The target was an NADPH-dependent reductive aminase-like C-terminal domain-containing protein from Actinomycetes, possibly a single domain of it. Its site consisted of an exposed strand edge and the helices and loops around it.

Target sequence: MHELLDPVGSSLAGRTLVNLTTAGSTQARETAGWAAKIGTVYLDGVILALPEAIGTADAMLLYSGPKPAFDEHQATLRALGEAGTVYLDEDHGLSALYDMSVLSIMWGVLNGFLQGAALLGTANVKATTFAPLASTAINVAAGYVSTYARQIDEGRYPAADATVATHLGGMEHLLQESQALGVNTELPNVFLELARRTAADGHADNSYAAMIGQFRKPSA

Starting minibinder, 66 residues: RIELLEIVATSDVSSILRLRLTNADGEETTVFAIVPADADLSDESRQRRTFAQDGVIVFDEGPVTL

Co-folded model of the target and the binder:
Amino acid sequence: MHELLDPVGSSLAGRTLVNLTTAGSTQARETAGWAAKIGTVYLDGVILALPEAIGTADAMLLYSGPKPAFDEHQATLRALGEAGTVYLDEDHGLSALYDMSVLSIMWGVLNGFLQGAALLGTANVKATTFAPLASTAINVAAGYVSTYARQIDEGRYPAADATVATHLGGMEHLLQESQALGVNTELPNVFLELARRTAADGHADNSYAAMIGQFRKPSA
Amino acid sequence: RIELLEIVATSDVSSILRLRLTNADGEETTVFAIVPADADLSDESRQRRTFAQDGVIVFDEGPVTL
């Protein structure tokens, strides 16, 4: 970031900058500090859309930084995202943190699909044949997000459906099937490790949302 | 709508672009954008990707210079 702007730094003083390139909350806050030192007003932005959607009603762009600066320039920023132009917060790192959080979902979903496609590929099932069923499975999983979010905020994880123990059993089958078919086992092993620790922490009879405790711990 | 009006200057690191941004209400604004010098600006699709992924928009008066 700073390398891109260093050549023009002296001409930026007194201006408003909108950066759409930030790759994380730490970098966003560092860039905001740099911008303040050179006398600029800084907005950090992230794009939650494919490039083709930019400038259309399907785009969503999130901004963080001084609200008066966003308000002053929002008509211009709407050229990029229209109704999807969203102000988040004065914390410059929040837009980039949202971006990383959303991307973690995307990569998790896509990696799950690829695991399934590899498994079915051993039986000569084409990935295009699997894709509609995979999309259905993704939509079913999306249906749990609101309930799990509420449970996480409340710190209580009552199970209405499958428990952590039930999920763990299924993950063991996924590992065994992947091994038997010669498919990569890295993802099944990660699932198992997280679920085993969750059960060991006393959440075996709780909803899957109790897994959040493993994500909050630093890696060993 | 994003229109590239001019490539104002290019260094080894950055290009300074002049853009016209028009929202759905027809409100137009001219801004500068700073992008990597090696950015692919050969058509509107590539320009759009560059602004979205690698661009910094600069508001307010006065030329942006290298």

The binder's fourth strand and adjoining loops ran along target Arg15 to Leu20, making backbone hydrogen bonds. Its other strands reached the target's N-terminal segment and the helix carrying Thr76, while its own helix lay against target Pro51, Glu52 and Ile54. Every structure and every effect on binding reported here came from computation, not experiment.

Round 1 applied R48G + V56A to the starting design, the current lead at the outset. Binder Arg48, in the helix, had rested on target Ile54 and hydrogen-bonded to its backbone; Val56, in the fourth strand, had touched target Met1, Leu5 and Asn19. The outcome for predicted binding was essentially no change, and neither swap was kept. Both smaller residues only grazed the target, but binder Phe51 and Asp54 picked up target Leu20 and Thr21, perhaps compensating.

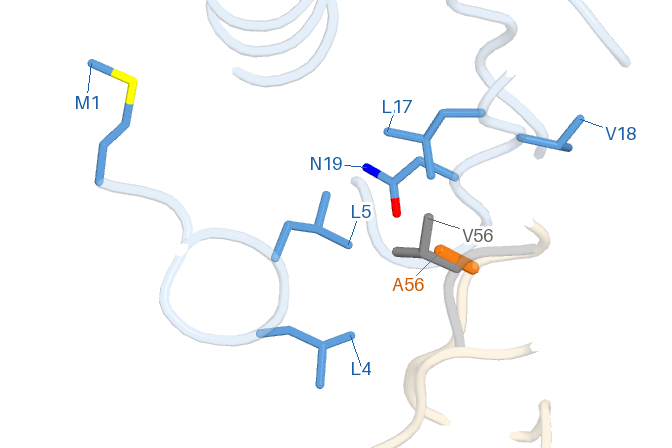
V56A near target Met1, Leu5, Leu17 and Asn19, with the old side chain gray, the new one orange and target residues blue. In every panel, a dashed line is a polar contact in that particular model; only those that persist from model to model count as bonds in the text.

Round 2 tried N23D in the second strand, where the asparagine had hydrogen-bonded to the backbone of target Ala75 and leaned on Arg78 and Ala79. Basically, the swap pushed predicted binding downward. Of those partners, aspartate retained only Ala79. The likely reason was that an amide can donate a hydrogen bond to a backbone carbonyl, whereas a carboxylate cannot.

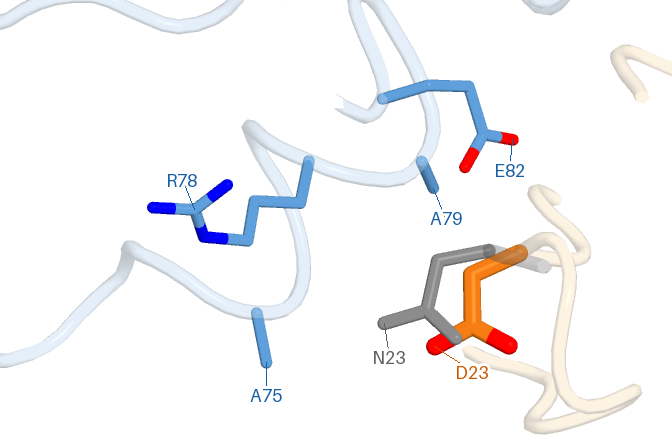
N23D beside target Ala75, Arg78, Ala79 and Glu82.

Round 3 made P63V in the binder's tail, where the proline backbone had bonded to target Arg15. The computed binding call was unchanged relative to the current lead. Valine preserved that bond, which evidently did not require the proline ring.

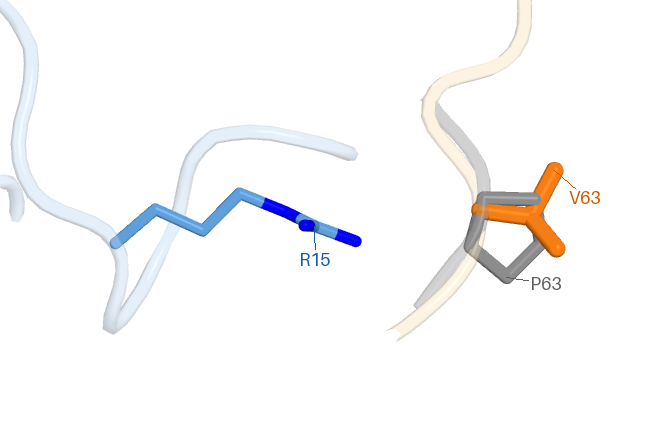
P63V beside target Arg15.

Round 4 tested E61Q at another tail residue whose backbone had bonded to target Arg15. The modelled outcome was no real change in binding. Glutamine only brushed Arg15, but binder Asp60 no longer sat near the like charge of target Glu72, so a loss and a relief may have cancelled.

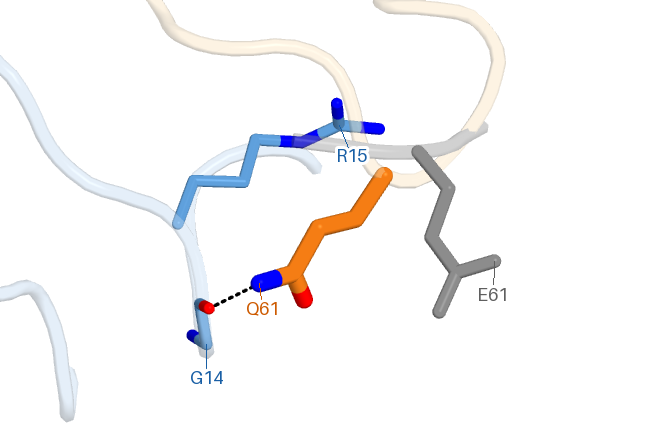
E61Q near target Gly14 and Arg15.

Round 5 introduced V56T, giving a hydroxyl to the side chain that had met target Met1, Leu5 and Asn19. This moved predicted binding neither up nor down. Threonine lay against target Leu5 and Leu17, its branched shape probably standing in well enough for valine.

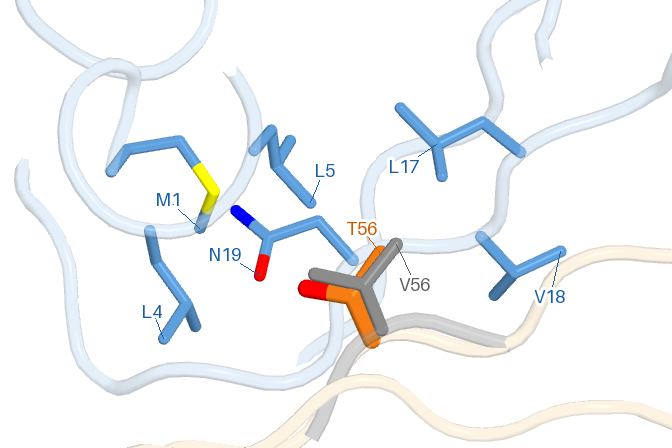
V56T among target Met1, Leu5, Leu17 and Asn19.

Round 6 placed I2M in the first strand, where isoleucine had contacted target Leu80. Computed binding came out level with the current lead. Methionine scarcely reached Leu80, while binder Phe51 settled against target Leu20 and Leu80, possibly replacing the lost hydrophobic cover.

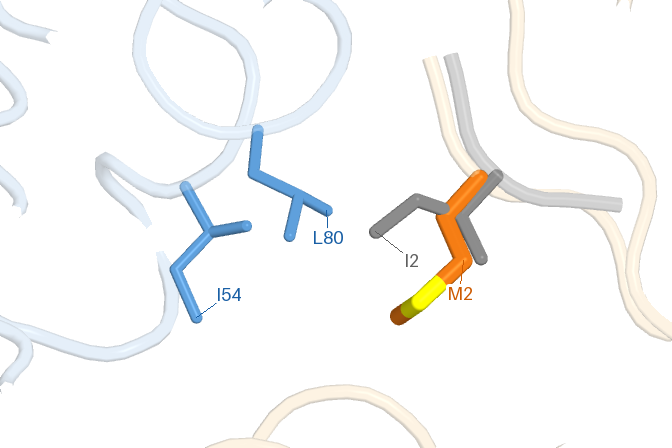
I2M near target Ile54 and Leu80.

Round 7 made T29D in the third strand, where threonine had both touched and hydrogen-bonded to target Thr76. The outcome for predicted binding was an improvement, and this variant became the current lead. Aspartate kept both interactions, and its charged carboxylate may have been a stronger acceptor for the target's hydroxyl. Elsewhere, binder Arg48 gained target Pro51, and binder Asp60 was no longer close to target Glu72, so the benefit need not have been wholly local.

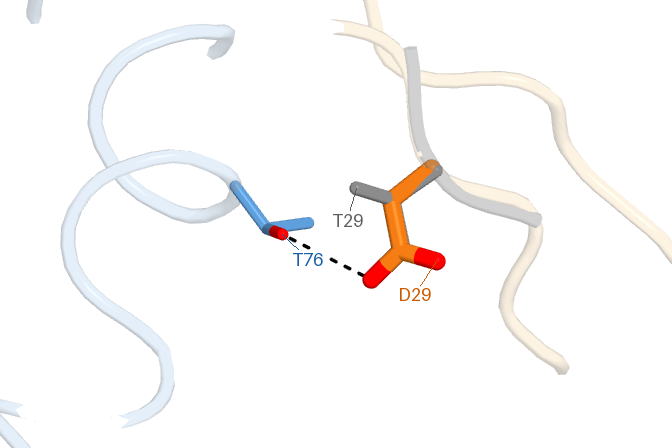
T29D beside target Thr76.

Round 8 tried A24S in the loop after the second strand, where the alanine backbone had bonded to target Glu82. Basically, the swap left modelled binding where it was. Serine added a side-chain hydrogen bond to Glu82, but such bonds compete with water, and small packing losses elsewhere may have offset any gain.

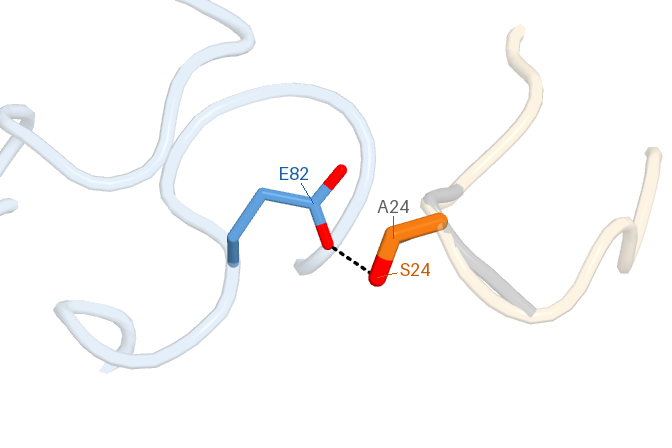
A24S beside target Glu82.

Round 9 put G62Q into the tail, where the glycine backbone had bonded to target Arg15. The predicted binding call was a tie with the current lead. Glutamine made the same bond and nothing more, suggesting that its side chain had no partner.

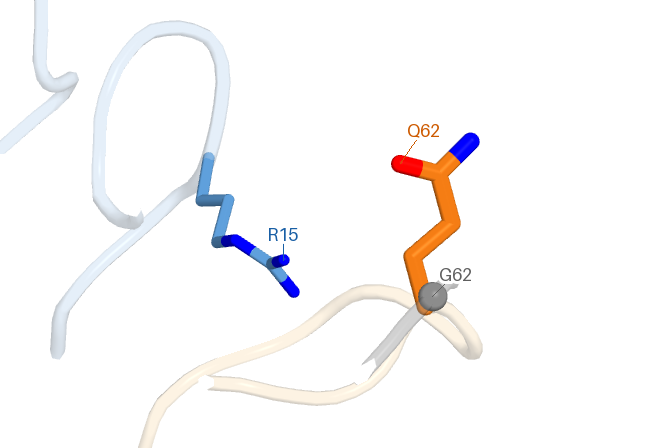
G62Q beside target Arg15.

Round 10 tested E27G in the third strand, where glutamate had formed a salt bridge with target Arg78 in the current lead. The computed outcome was no appreciable change in binding. Glycine had no lasting contact with the target, while binder Leu21 gained target Ala79. The bridge was apparently worth little, or was easily compensated.

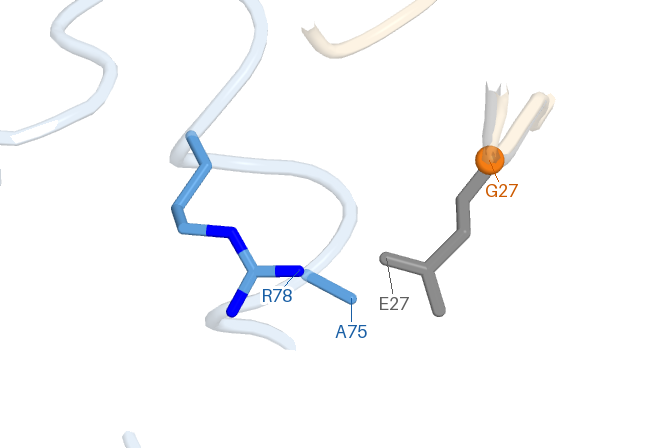
E27G near target Ala75 and Arg78.

Round 11 introduced G55M just before the fourth strand, where glycine had paired backbone to backbone with target Leu20. The swap pushed predicted binding upward and joined T29D in the current lead. Methionine preserved the pairing and laid its side chain against target Leu20 and Leu80, plausibly burying hydrophobic surface that glycine could not cover. The binder helix also rearranged its contacts, with Arg49 taking over from Arg48 the bond to the backbone of target Ile54.

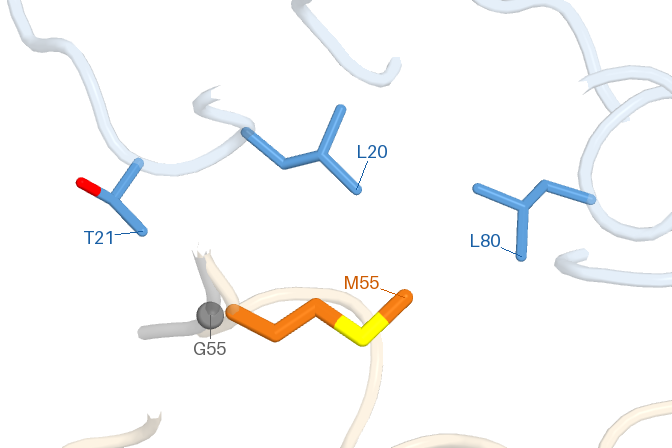
G55M among target Leu20, Thr21 and Leu80.

Round 12 made R49N in the helix, where arginine now touched target Ile54 and bonded to its backbone. Modelled binding was unchanged relative to the current lead. Asparagine reproduced both contacts, so a shorter, neutral hydrogen-bond donor seemed sufficient.

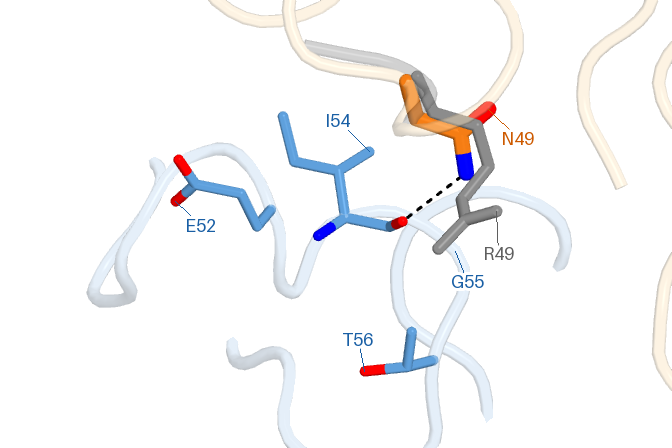
R49N near target Glu52, Ile54, Gly55 and Thr56.

Round 13 tried V56L, enlarging a side chain that now rested on target Leu5 and Asn19. The outcome for predicted binding was no change. Leucine additionally reached target Leu4, Leu17 and Thr21, but binder Ile34 lost target Leu5 and the helix contacts shifted. Together with the alanine and threonine variants, this suggested a tolerant position where extra contact bought little.

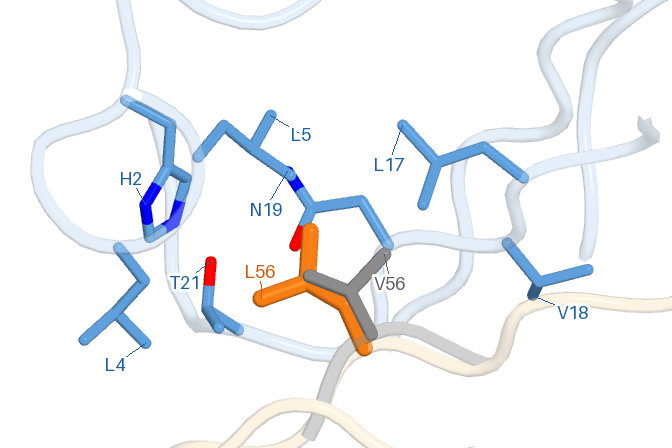
V56L among target Leu4, Leu5, Leu17, Asn19 and Thr21.

Round 14 tested N23L, replacing the asparagine that bonded to the backbone of target Ala75 and touched Arg78 and Ala79. Basically, this drove computed binding down. Leucine sat against Ala75 and Ala79 without the hydrogen bond, and binder Asp25 and Glu27 lost their salt bridges to target Arg78. An acid and a hydrophobe of similar size had now both fallen short, pointing to the missing donor as the shared cause.

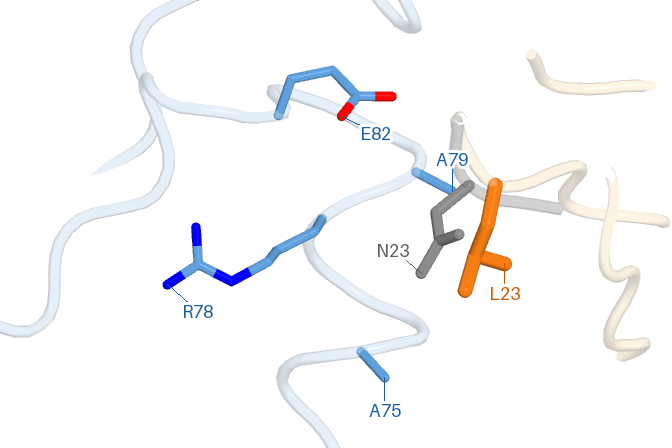
N23L beside target Ala75, Arg78, Ala79 and Glu82.

Round 15 placed F32Y in the third strand, where phenylalanine had only skimmed target Arg15. The predicted binding call matched the current lead. Tyrosine found no persistent partner, consistent with a position at the margin of the interface.

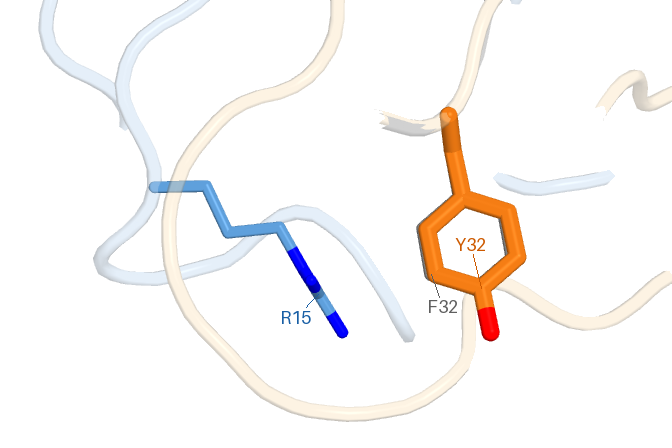
F32Y near target Arg15.

Round 16 combined R1M + D60G. Binder Arg1, opening the first strand, had grazed target Ala79. Binder Asp60, just past the fourth strand, had touched target Arg15 and hydrogen-bonded to Arg15 and Thr16, but lay near the like charge of Glu72. The modelled outcome was improved binding, and both swaps entered the current lead. Met1 paired backbones with target Ala79, and neighbouring binder Ile2 gained target Ile54 and Gly55. Gly60 retained only the backbone bond to Arg15. A better-seated first strand, relief of charge repulsion, or both could have been responsible; neither swap was tested alone.

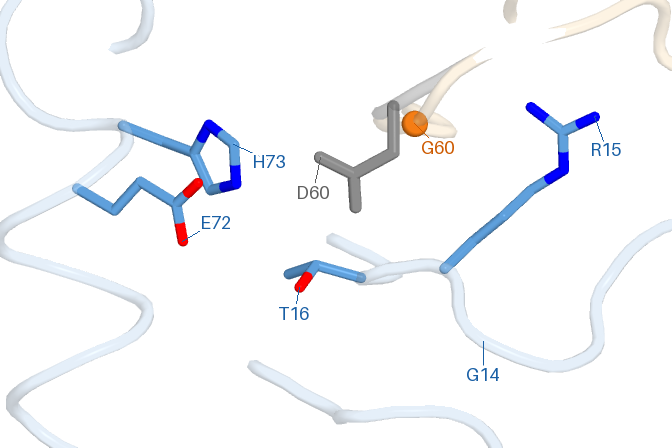
D60G near target Arg15, Thr16, Glu72 and His73.

Round 17 made F59N in the fourth strand. Phenylalanine had paired backbones with target Thr16 and set its ring among Thr16, Val18, His73, Thr76 and Leu77. The swap pushed predicted binding downward. Asparagine kept the pairing and added hydrogen bonds to target Arg15 and Thr16, yet lost Val18, Thr76 and Leu77; binder Met1 also lost its bond to target Ala79. The new polar bonds probably could not repay the cost of vacating a largely hydrophobic pocket.

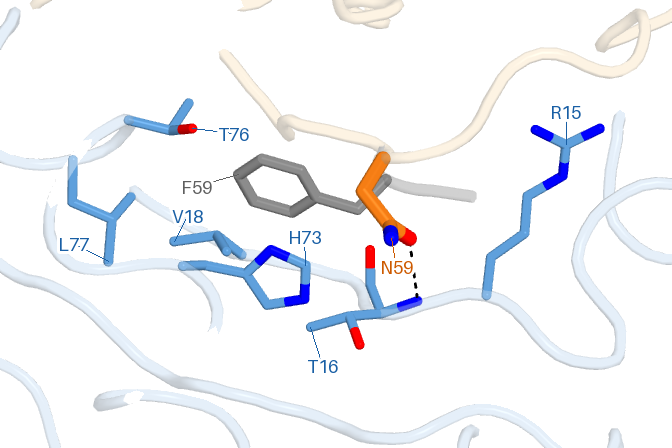
F59N among target Thr16, Val18, His73, Thr76 and Leu77.

Round 18 tried L66E at the binder's C-terminus, where leucine had only light contact with target Pro7 and Val8. Computed binding was about the same as for the current lead. Glutamate brushed those residues and target Ser10, and the chain end was probably too loosely engaged for its chemistry to matter.

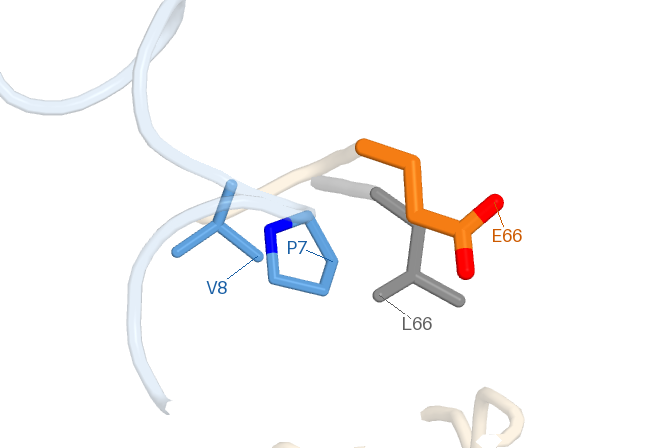
L66E near target Pro7 and Val8.

The best design overall was the lead from round 16, carrying R1M + T29D + G55M + D60G. Its predicted binding ranked far above that of the start, and its interface was modelled with confidence.

Final sequence: MIELLEIVATSDVSSILRLRLTNADGEEDTVFAIVPADADLSDESRQRRTFAQDMVIVFGEGPVTL

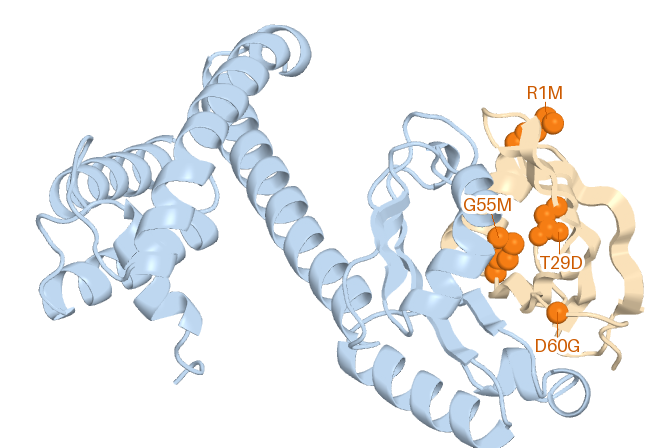
The whole final complex, with the target pale blue, the binder pale orange and the side chains that differ from the start as orange spheres.

Taken together, the predictions favored a binder that paired its backbone with target Thr16, Val18 and Leu20 while gripping the neighbouring helix. The clearest side-chain preferences were at binder positions 59 and 23: a large hydrophobe such as phenylalanine for the pocket between target strand and helix, and an asparagine to donate a hydrogen bond to the backbone of target Ala75. They also favored aspartate at binder position 29, facing target Thr76, and methionine over glycine at 55, although that methionine's side-chain packing did not persist in the final model. Binder Met1 and Gly60 were favored as a pair.

The predictions argued against removing the donor at binder position 23 or putting a small polar residue at 59, and more tentatively against an acid near target Glu72. Binder position 56 tolerated several sizes, and side-chain swaps at 61, 62, 63 and 66 made little difference. An extra hydrogen bond or a wider spread of contacts was not, by itself, enough to improve predicted binding.